Remodelling a minibinder against a ribonuclease T2 family protein

An arginine on a loop near the end of the target chain marks one edge of this site, offering a long, positively charged side chain to pair with or pack against. Beyond it lie several strands and a helical stretch rich in histidine and lysine. The target is a ribonuclease T2 family protein from an unclassified Paludibacterium, and the sequence may represent just one domain.

Target sequence: MRVSGKKTWRWLWCLAALVVLPAQAGNWILALSWAPGFCATHAEKRQCGDLADPQSFAARHLTLHGLWPEAQNCPATPLRPGDLPAGLERVMPGVRDGLAEHEWRKHGSCSGMQPNAYFRQMMDLADRVNGSSLGRFLSAHAGARVTLDELHAALTPDYADGRRSVRFICGGERLQEIRFYLNDWSSFLGKSGQAGLWRRAQGTDRCDDSVLL

Starting binder, 93 residues: SAEDRAAMIAEIKDLLDGYDIDSLSDDELKSLIRQVIDIAAKYNGISEDDANALYDRASKGSPESKKAFLNELKQALVDEGDFDIEDLLYYYF

Predicted structure:
């Protein structure tokens, strides 16, 4: 008696499931904060306390604002403290000001992810941006004045279409936020095959030509 | 809906038109922010309790934070790009 057929059929179903995972596709916005610029007019917020140390993560790197699917305010259980991944507060200091609860209720609820997975995905995407040419440029020029064109040029080594799919948002002359318009984040700032992963941003950059980081 | 979003944008544009945000007193900034929250609540189905909590949060912000919020909102309305009133409030306050 040779029973040789069961293992092959299990693999075919697993492979088919992996091939048909379009759940990562969609109209998404990744929003990252530049705390040195944001906190210049918000010094009283608890999330801005890290800037007392110029070597803190928030002083040198982009921090999390949100990851936004197209839908909003889907039915969901309120976020619980145990749902937050370890290390989130360092890279999302807005947690100190209630940002995680807001982002889950309004946006994460529509992501199709469990709360812990949603915030881990945000952390991974922010880590990819901070490790990119743009992220290194921001870290090297924190506190300096740059041009909007230099910010877009810093994207080019990692993504040639950044002018179409990335928006810089200033308050006055200072950079406060960067938005990344995505169809699919699975290969975001990853290896090859980036066609169709990015989507056209709405609106224009909300910065003047001269930007204080 | 797209119709509700367009109507909300039109009402907030009408509200903010003619103001020099940077010249407003803190009481004027609070009043304007209250009205923005009330318009957003009308179109986005925000409860009265949640709208009051948003206002309480924003009213405690510095005058600089209130100006930053209203100036960002005014700019976003010109572009008619992606923005959300609750996200801006939680971001700025």
């Amino acid at each position: 008696m040779r029973v040789s057929g069961k293992k092959t059929w299990r693999w075919l179903w697993c492979l088919a499931a992996l091939v048909v995972l379009p759940a990562q596709a969609g109209n998404w916005i990744l929003a990252l904060s530049w705390a040195p610029g944001f906190c210049a007019t918000h010094a009283e917020k608890r999330q801005c306390g890290d800037l007392a140390d110029p070597q803190s993560f928030a002083a040198r790197h982009l921090t999390l604002h949100g990851l936004w699917p197209e839908a909003q305010n889907c039915p969901a259980t309120p976020l619980r403290p145990g749902d937050l991944p370890a290390g989130l507060e360092r890279v999302m200091p807005g947690v100190r000001d209630g940002l995680a609860e807001h982002e889950w209720r309004k946006h994460g609820s529509c992501s199709g992810m469990q709360p812990n997975a949603y915030f881990r995905q945000m952390m991974d995407l922010a880590d990819r941006v901070n490790g990119s040419s743009l992220g290194r440029f921001l870290s090297a020029h924190a506190g300096a004045r740059v041009t909007l064109d230099e910010l877009h040029a810093a994207l080019t080594p990692d993504y040639a279409d950044g002018r179409r799919s990335v928006r810089f948002i200033c308050g006055g002359e200072r950079l406060q936020e960067i938005r990344f318009y995505l169809n699919d984040w699975s290969s975001f700032l990853g290896k090859s095959g980036q066609a169709g992963l990015w989507r056209r941003a709405q609106g224009t950059d909300r910065c003047d030509d001269s930007v204080l980081l | 809906s797209a119709e509700d979003r367009a109507a909300m944008i039109a009402e907030i544009k009408d509200l903010l038109d003619g103001y020099d945000i940077d010249s407003l007193s803190d009481d004027e900034l609070k009043s304007l922010i209250r009205q923005v929250i009330d318009i957003a609540a009308k179109y986005n189905g925000i409860s009265e309790d949640d709208a009051n909590a948003l206002y309480d949060r924003a009213s405690k912000g510095s005058p600089e934070s209130k100006k930053a919020f209203l100036n960002e909102l005014k700019q976003a309305l010109v572009d008619e790009g992606d923005f959300d009133i609750e996200d801006l409030l939680y971001y700025y306050f």

Every structure here was computed, and every statement about binding is a prediction from those models, not a measurement. The binder approached mainly through its fourth and fifth helices and the acidic loop between them. A script chose the replacements, and each trial was built on and compared with the best design so far, which I call the working design.

The first trial was Glu64Leu, in the binder's fourth helix, where the glutamate only grazed the target's Thr41. Predicted affinity increased greatly over the starting design. The leucine packed against Thr41, and new contacts appeared from the binder's Ser62, Ser65 and Glu86 to the target's Glu44, His42 and His102, respectively. Threonine's methyl group probably suits a hydrocarbon neighbour better than a carboxylate. Leu64 was carried forward.

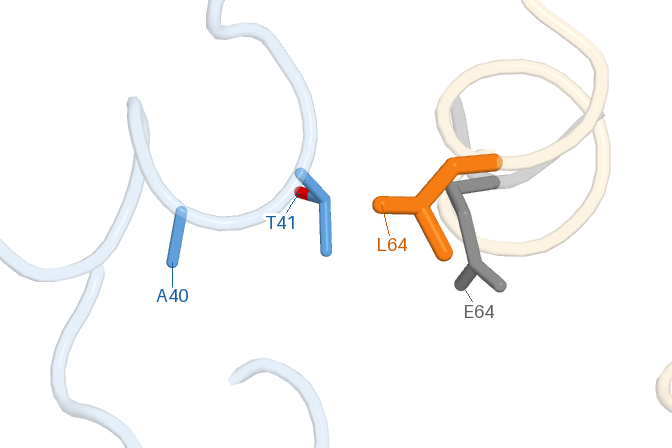
Glu64Leu beside the target's Ala40 and Thr41, with the old side chain gray, the new one orange and target residues blue. Throughout, dashed lines are the polar contacts of just the one model drawn; only those that persist from model to model count as bonds in the text.

Next came Asp79Asn/Glu86Leu/Tyr91His. Asp79 had hydrogen-bonded to the backbone of the target's Thr204 and formed a salt bridge with its Arg206. Glu86 lay against the target's His102 and paired with Lys106, while Tyr91 packed among the target's Ser33, Phe38 and His65, hydrogen-bonding to the serine. In the model, the combination strongly disfavored complex formation, and no reliable placement of the binder emerged. Two charges and a large aromatic ring had gone together, so the damage could not be assigned to one.

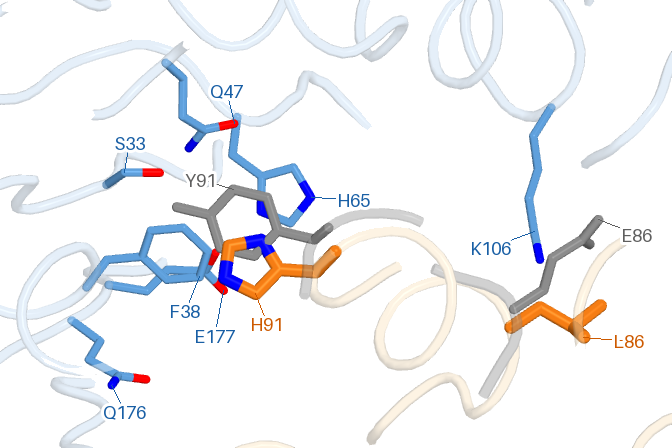
Tyr91His and Glu86Leu, laid onto the earlier design's pose, with the target's Ser33, Phe38, His65 and Lys106 among the residues drawn.

Glu72Asp/Glu86Asp shortened two binder glutamates, the partners of the target's Arg206 and Lys106, respectively. For this variant, predicted affinity fell. Asp72 lost the arginine and merely brushed the region around the target's Cys170, while Asp86 kept its salt bridge but no longer packed on the target's His102. Either loss may have mattered, and a new hydrogen bond from the binder's Asp84 to the target's Gln72 apparently did not compensate. Preserving a charge does not guarantee preserving its contacts.

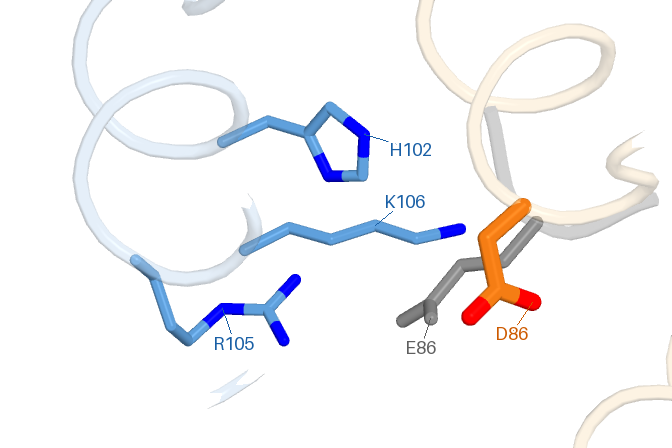
Glu86Asp with the target's His102, Arg105 and Lys106.

Gly61Arg/Leu64Gln/Tyr90Asp altered a binder glycine that skimmed the target's Glu44, the leucine on its Thr41, and a tyrosine resting on its His102. Binding was predicted to worsen sharply, and the complex could not be modelled with confidence. Making two packing residues polar is a plausible cause, although the loop may also have needed glycine's flexibility.

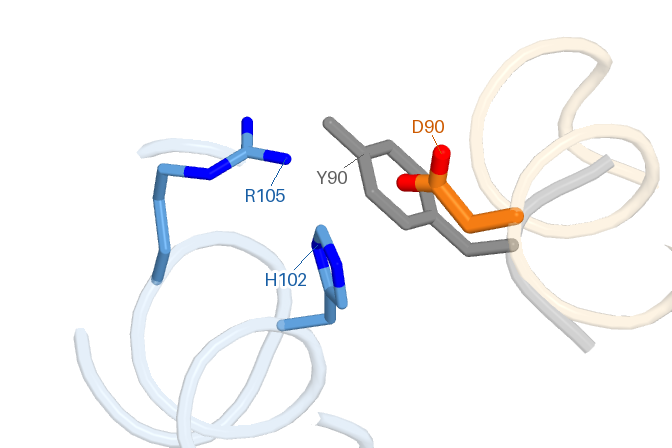
Tyr90Asp near the target's His102 and Arg105.

In Asp79Asn/Glu80Tyr/Tyr90Ser, the binder's Asp79 had held the target's Thr204 and Arg206, Glu80 had no steady partner, and Tyr90 covered the target's His102. The model returned severely impaired binding, with no trustworthy pose. Serine would offer the histidine little surface, and the binder also lost two negative charges opposite a basic site, but these possibilities were not separated.

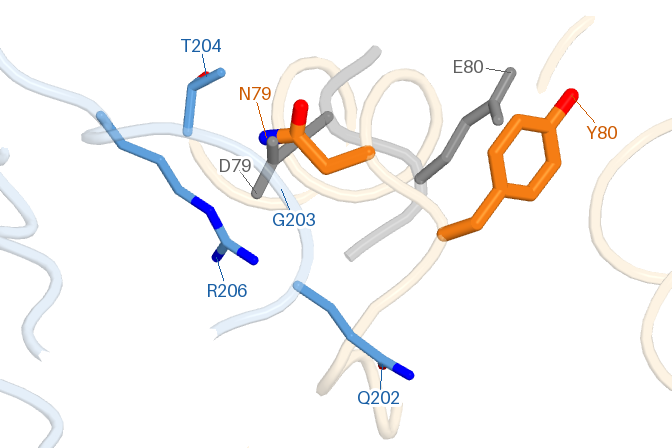
Asp79Asn and Glu80Tyr by the target's Gln202, Gly203, Thr204 and Arg206.

Ala68Gly/Glu72Asp/Glu86Asp again shortened the partners of the target's Arg206 and Lys106, and also removed a binder methyl group that packed on the target's Thr41. Predicted affinity decreased greatly relative to the working design, and the binder's position became uncertain. The two aspartates alone had done less harm, which implicates the glycine, at least in their company. It probably both removed packing and loosened the fourth helix.

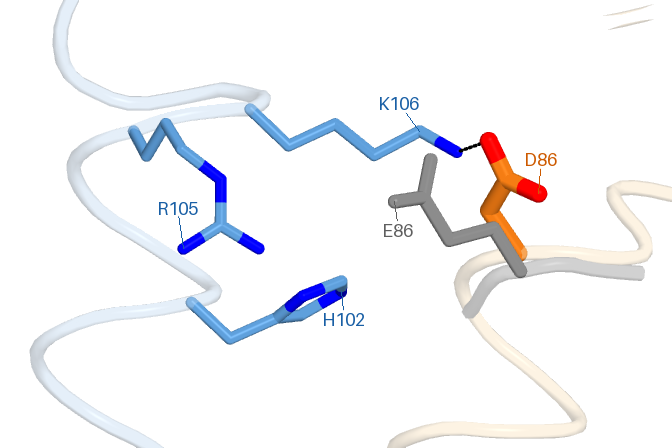
Glu86Asp facing the target's His102, Arg105 and Lys106.

Gln75Ser/Tyr90Ile replaced a binder glutamine lying against the target's Arg206 and the tyrosine on its His102. The pair was predicted to favor complex formation. Ser75 made only glancing contact with the arginine, while Ile90 kept the packing on the histidine, so an aromatic ring seemed unnecessary there. The contacts do not explain the gain, and neither replacement can claim it alone. Both entered the working design.

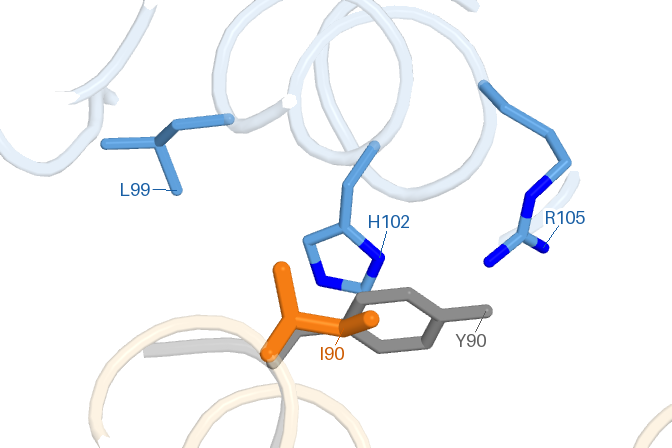
Tyr90Ile with the target's Leu99, His102 and Arg105.

Asn44Lys/Ile90Tyr changed a residue in the binder's second helix that had no steady target contact, and restored tyrosine where isoleucine met the target's His102. Computed affinity fell steeply. Lys44 sat close to the target's Lys106. Tyr90 packed on the histidine and hydrogen-bonded to the backbone of the target's Gly98, but the binder's Glu86 lost its own contact with His102. Since earlier designs had accommodated this tyrosine, I suspect repulsion between the lysines, though the reversion may have contributed.

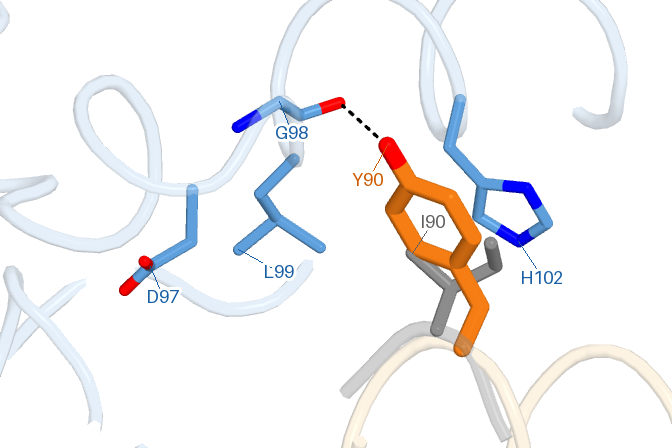
Ile90Tyr beside the target's Asp97, Gly98, Leu99 and His102.

Ser65Tyr/Ser75Leu enlarged two serines of the binder's fourth helix. Ser65 had nestled against the target's His42 and hydrogen-bonded to its Glu44, while Ser75 sat at the fringe of its Arg206. Modelled binding worsened greatly, leaving no dependable arrangement of the two proteins. Position 75 had previously housed a glutamine, so a tyrosine crowding the close approach at position 65 seems the likelier culprit.

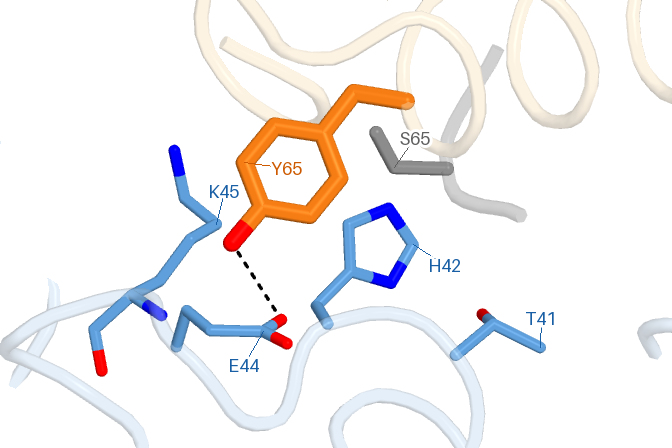
Ser65Tyr with the target's Thr41, His42, Glu44 and Lys45.

Asp17Asn neutralized a binder loop residue with no lasting target contact. The prediction was essentially unaltered binding. The asparagine found no partner either, suggesting that this charge was too remote to matter, and the working design kept Asp17.

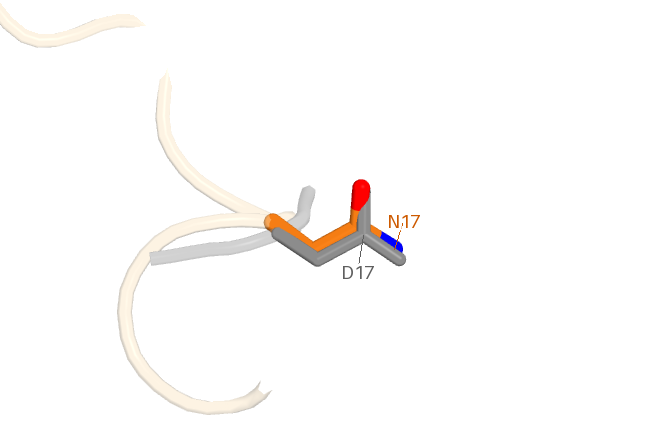
Asp17Asn, with no target residue close enough to be drawn.

Glu72Asn/Val78Ala/Leu88Met replaced the binder glutamate that paired with the target's Arg206, along with two residues lacking steady target contacts. Predicted affinity increased. Asn72 hydrogen-bonded to the arginine through both side chain and backbone, and the binder's Ser65 gained a backbone-to-backbone hydrogen bond with the target's Thr41. Ala78 and Met88 stayed out of the interface. A neutral amide thus seemed able to stand in for the salt bridge, though the other two replacements could have helped by adjusting the binder's own packing. All three were carried forward.

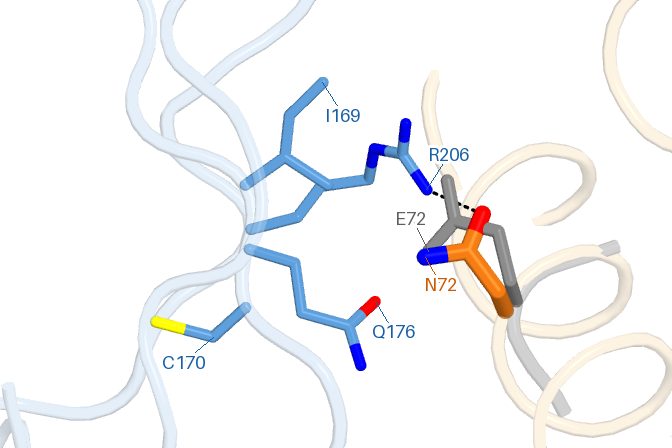
Glu72Asn among the target's Ile169, Cys170, Gln176 and Arg206.

Ala76Lys/Asp87Glu/Tyr91Gln involved a binder alanine at the margin of the target's Arg206 and two well-connected residues. Asp87 had hydrogen-bonded to the target's His102 and His107 and paired with Lys106, while Tyr91 bonded to the target's Ser33 and packed on Phe38, His65 and Leu99. The set appeared to disfavor complex formation strongly, and the model settled on no convincing pose. A lysine beside arginine, a lengthened acid in a close polar network and the missing ring could each be responsible.

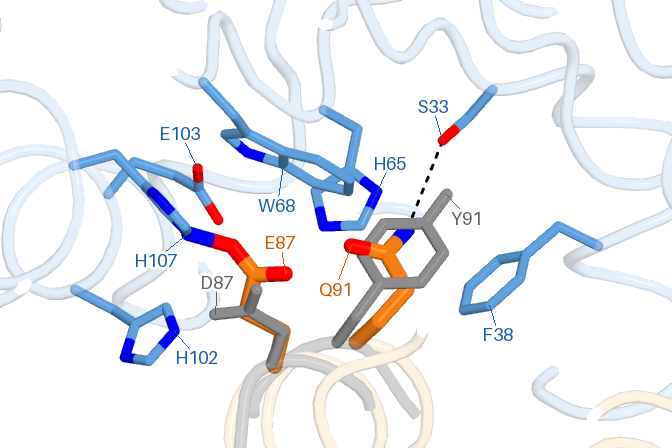
Asp87Glu and Tyr91Gln, with the target's Ser33, Phe38, His65, His102 and His107 among the residues drawn.

Asp79Asn was then tried alone. By now the binder's aspartate packed on the target's Gly203 and Arg206 and hydrogen-bonded to Thr204, without its earlier salt bridge. Predicted affinity stayed about level. Asparagine preserved the threonine bonds and the arginine packing, so hydrogen bonding seemed to matter more than charge. This shifts suspicion toward its companions in the earlier combinations, although the background had changed. Asp79 was retained.

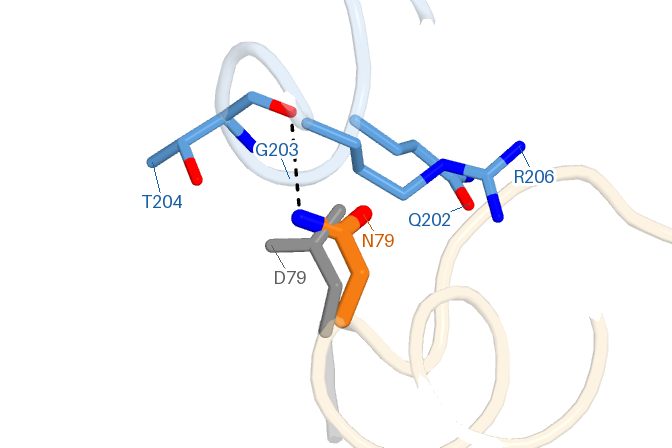
Asp79Asn against the target's Gln202, Gly203, Thr204 and Arg206.

Glu86Gly removed a binder side chain that packed on the target's His102 and formed salt bridges with Arg105 and Lys106. Binding worsened in the prediction. Glycine scarcely reached that surface, and farther away the binder's Ser62 and Ser65 each lost a hydrogen bond to the target's Glu44. The glutamate probably contributed both charge and packing, and glycine may also have weakened the fifth helix.

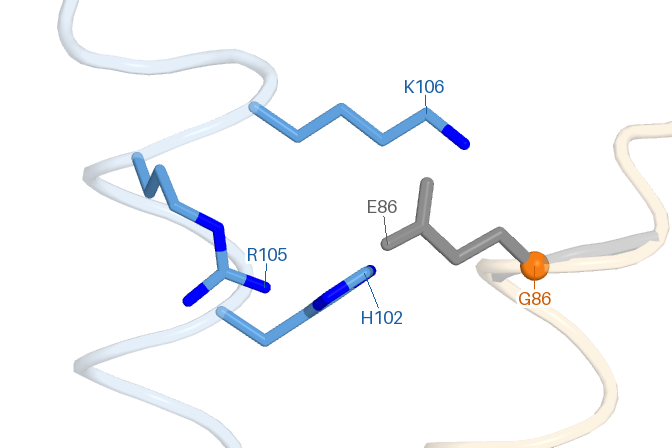
Glu86Gly opposite the target's His102, Arg105 and Lys106.

Ala76Val enlarged the binder alanine that just reached the target's Arg206. The model gave much the same binding as before. Valine packed on the arginine, but the binder's Asn72 lost its backbone bond to that residue and its Tyr92 lost contact with the target's Phe38. Gains and losses may have cancelled, and Ala76 stayed.

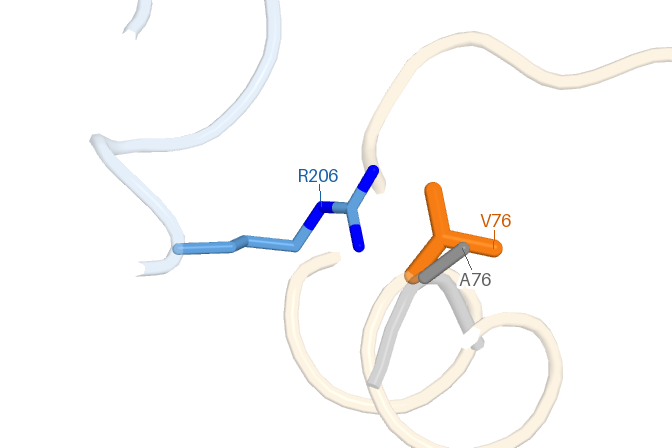
Ala76Val next to the target's Arg206.

Ser62Arg/Ala76Tyr replaced a binder loop serine, hydrogen-bonded to the target's Glu44, and the same alanine beside its Arg206. Predicted affinity decreased greatly. The new contacts looked attractive: Arg62 formed a salt bridge with Glu44, and Tyr76 packed on Arg206 and bonded to the target's Arg179. However, the binder's Ser65 lost its packing on the target's His42 and its backbone-to-backbone bond with Thr41, and the binder's Ala68 came off that threonine. One or both bulky residues may have levered the fourth helix out of its seat.

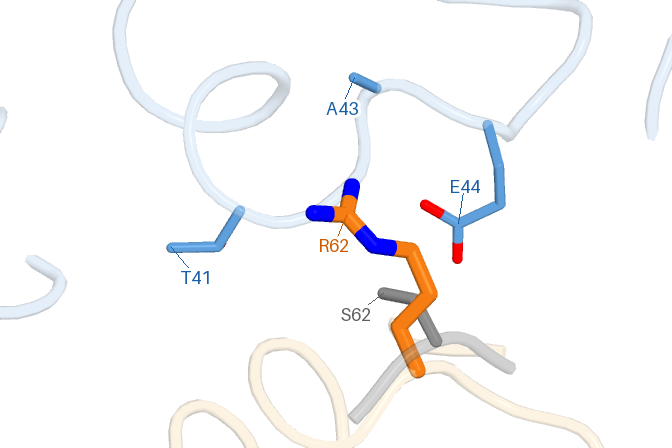
Ser62Arg with the target's Thr41, Ala43 and Glu44.

Ala76Val/Asp82Gly combined the replacement beside the target's Arg206 with one in the binder's acidic loop. Asp82 had packed on the target's Ile29 and Tyr181, hydrogen-bonded to that tyrosine and paired with Arg179. The model indicated that the pair strongly disfavored complex formation. Gly82 kept only a backbone bond to Arg179, and although Val76 packed on Arg206, the binder's Asn72 lost both bonds to it. Because the valine alone had been neutral, losing the aspartate's side chain was the probable cause.

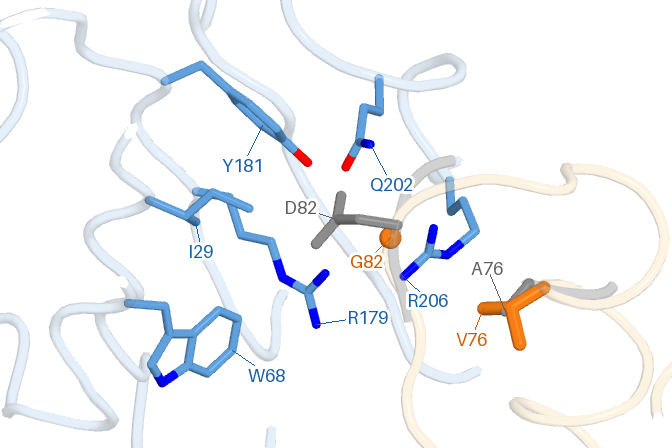
Asp82Gly and Ala76Val with the target's Ile29, Trp68, Arg179, Tyr181, Gln202 and Arg206.

The best design overall carried Glu64Leu/Glu72Asn/Gln75Ser/Val78Ala/Leu88Met/Tyr90Ile. Its interface was modelled with confidence, and it was predicted to bind far better than the start.

Final sequence: SAEDRAAMIAEIKDLLDGYDIDSLSDDELKSLIRQVIDIAAKYNGISEDDANALYDRASKGSPLSKKAFLNNLKSALADEGDFDIEDMLIYYF

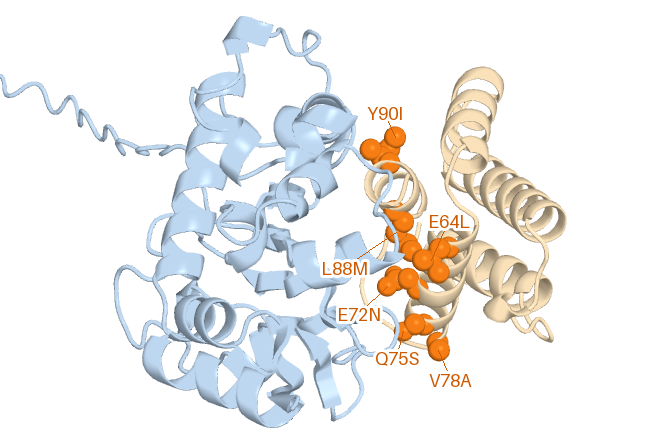
The whole final complex, with the target pale blue, the binder pale orange and side chains that differ from the start as orange spheres.

For this target, the predictions favor a close fit around its Thr41, His42 and Glu44, with leucine at binder position 64 and small residues at 62, 65 and 68. They favor acids that reach the target's basic groups, most clearly binder Asp82 at Arg179 and Glu86 at Arg105 and Lys106. Along the target's loop bearing Thr204 and Arg206, hydrogen bonding appears sufficient, from asparagine at binder position 72 and aspartate or asparagine at 79. On evidence from combined replacements only, they also favor a hydrophobic residue such as isoleucine at binder position 90 over the target's His102, Asp87 between its His102 and His107, and Tyr91 against its Ser33, Phe38 and His65. They argue against glycine at binder positions 68, 82 and 86 and, more tentatively, against added positive charge near the target's Lys106 or Arg206 and bulky side chains that disturb the seating of the fourth helix.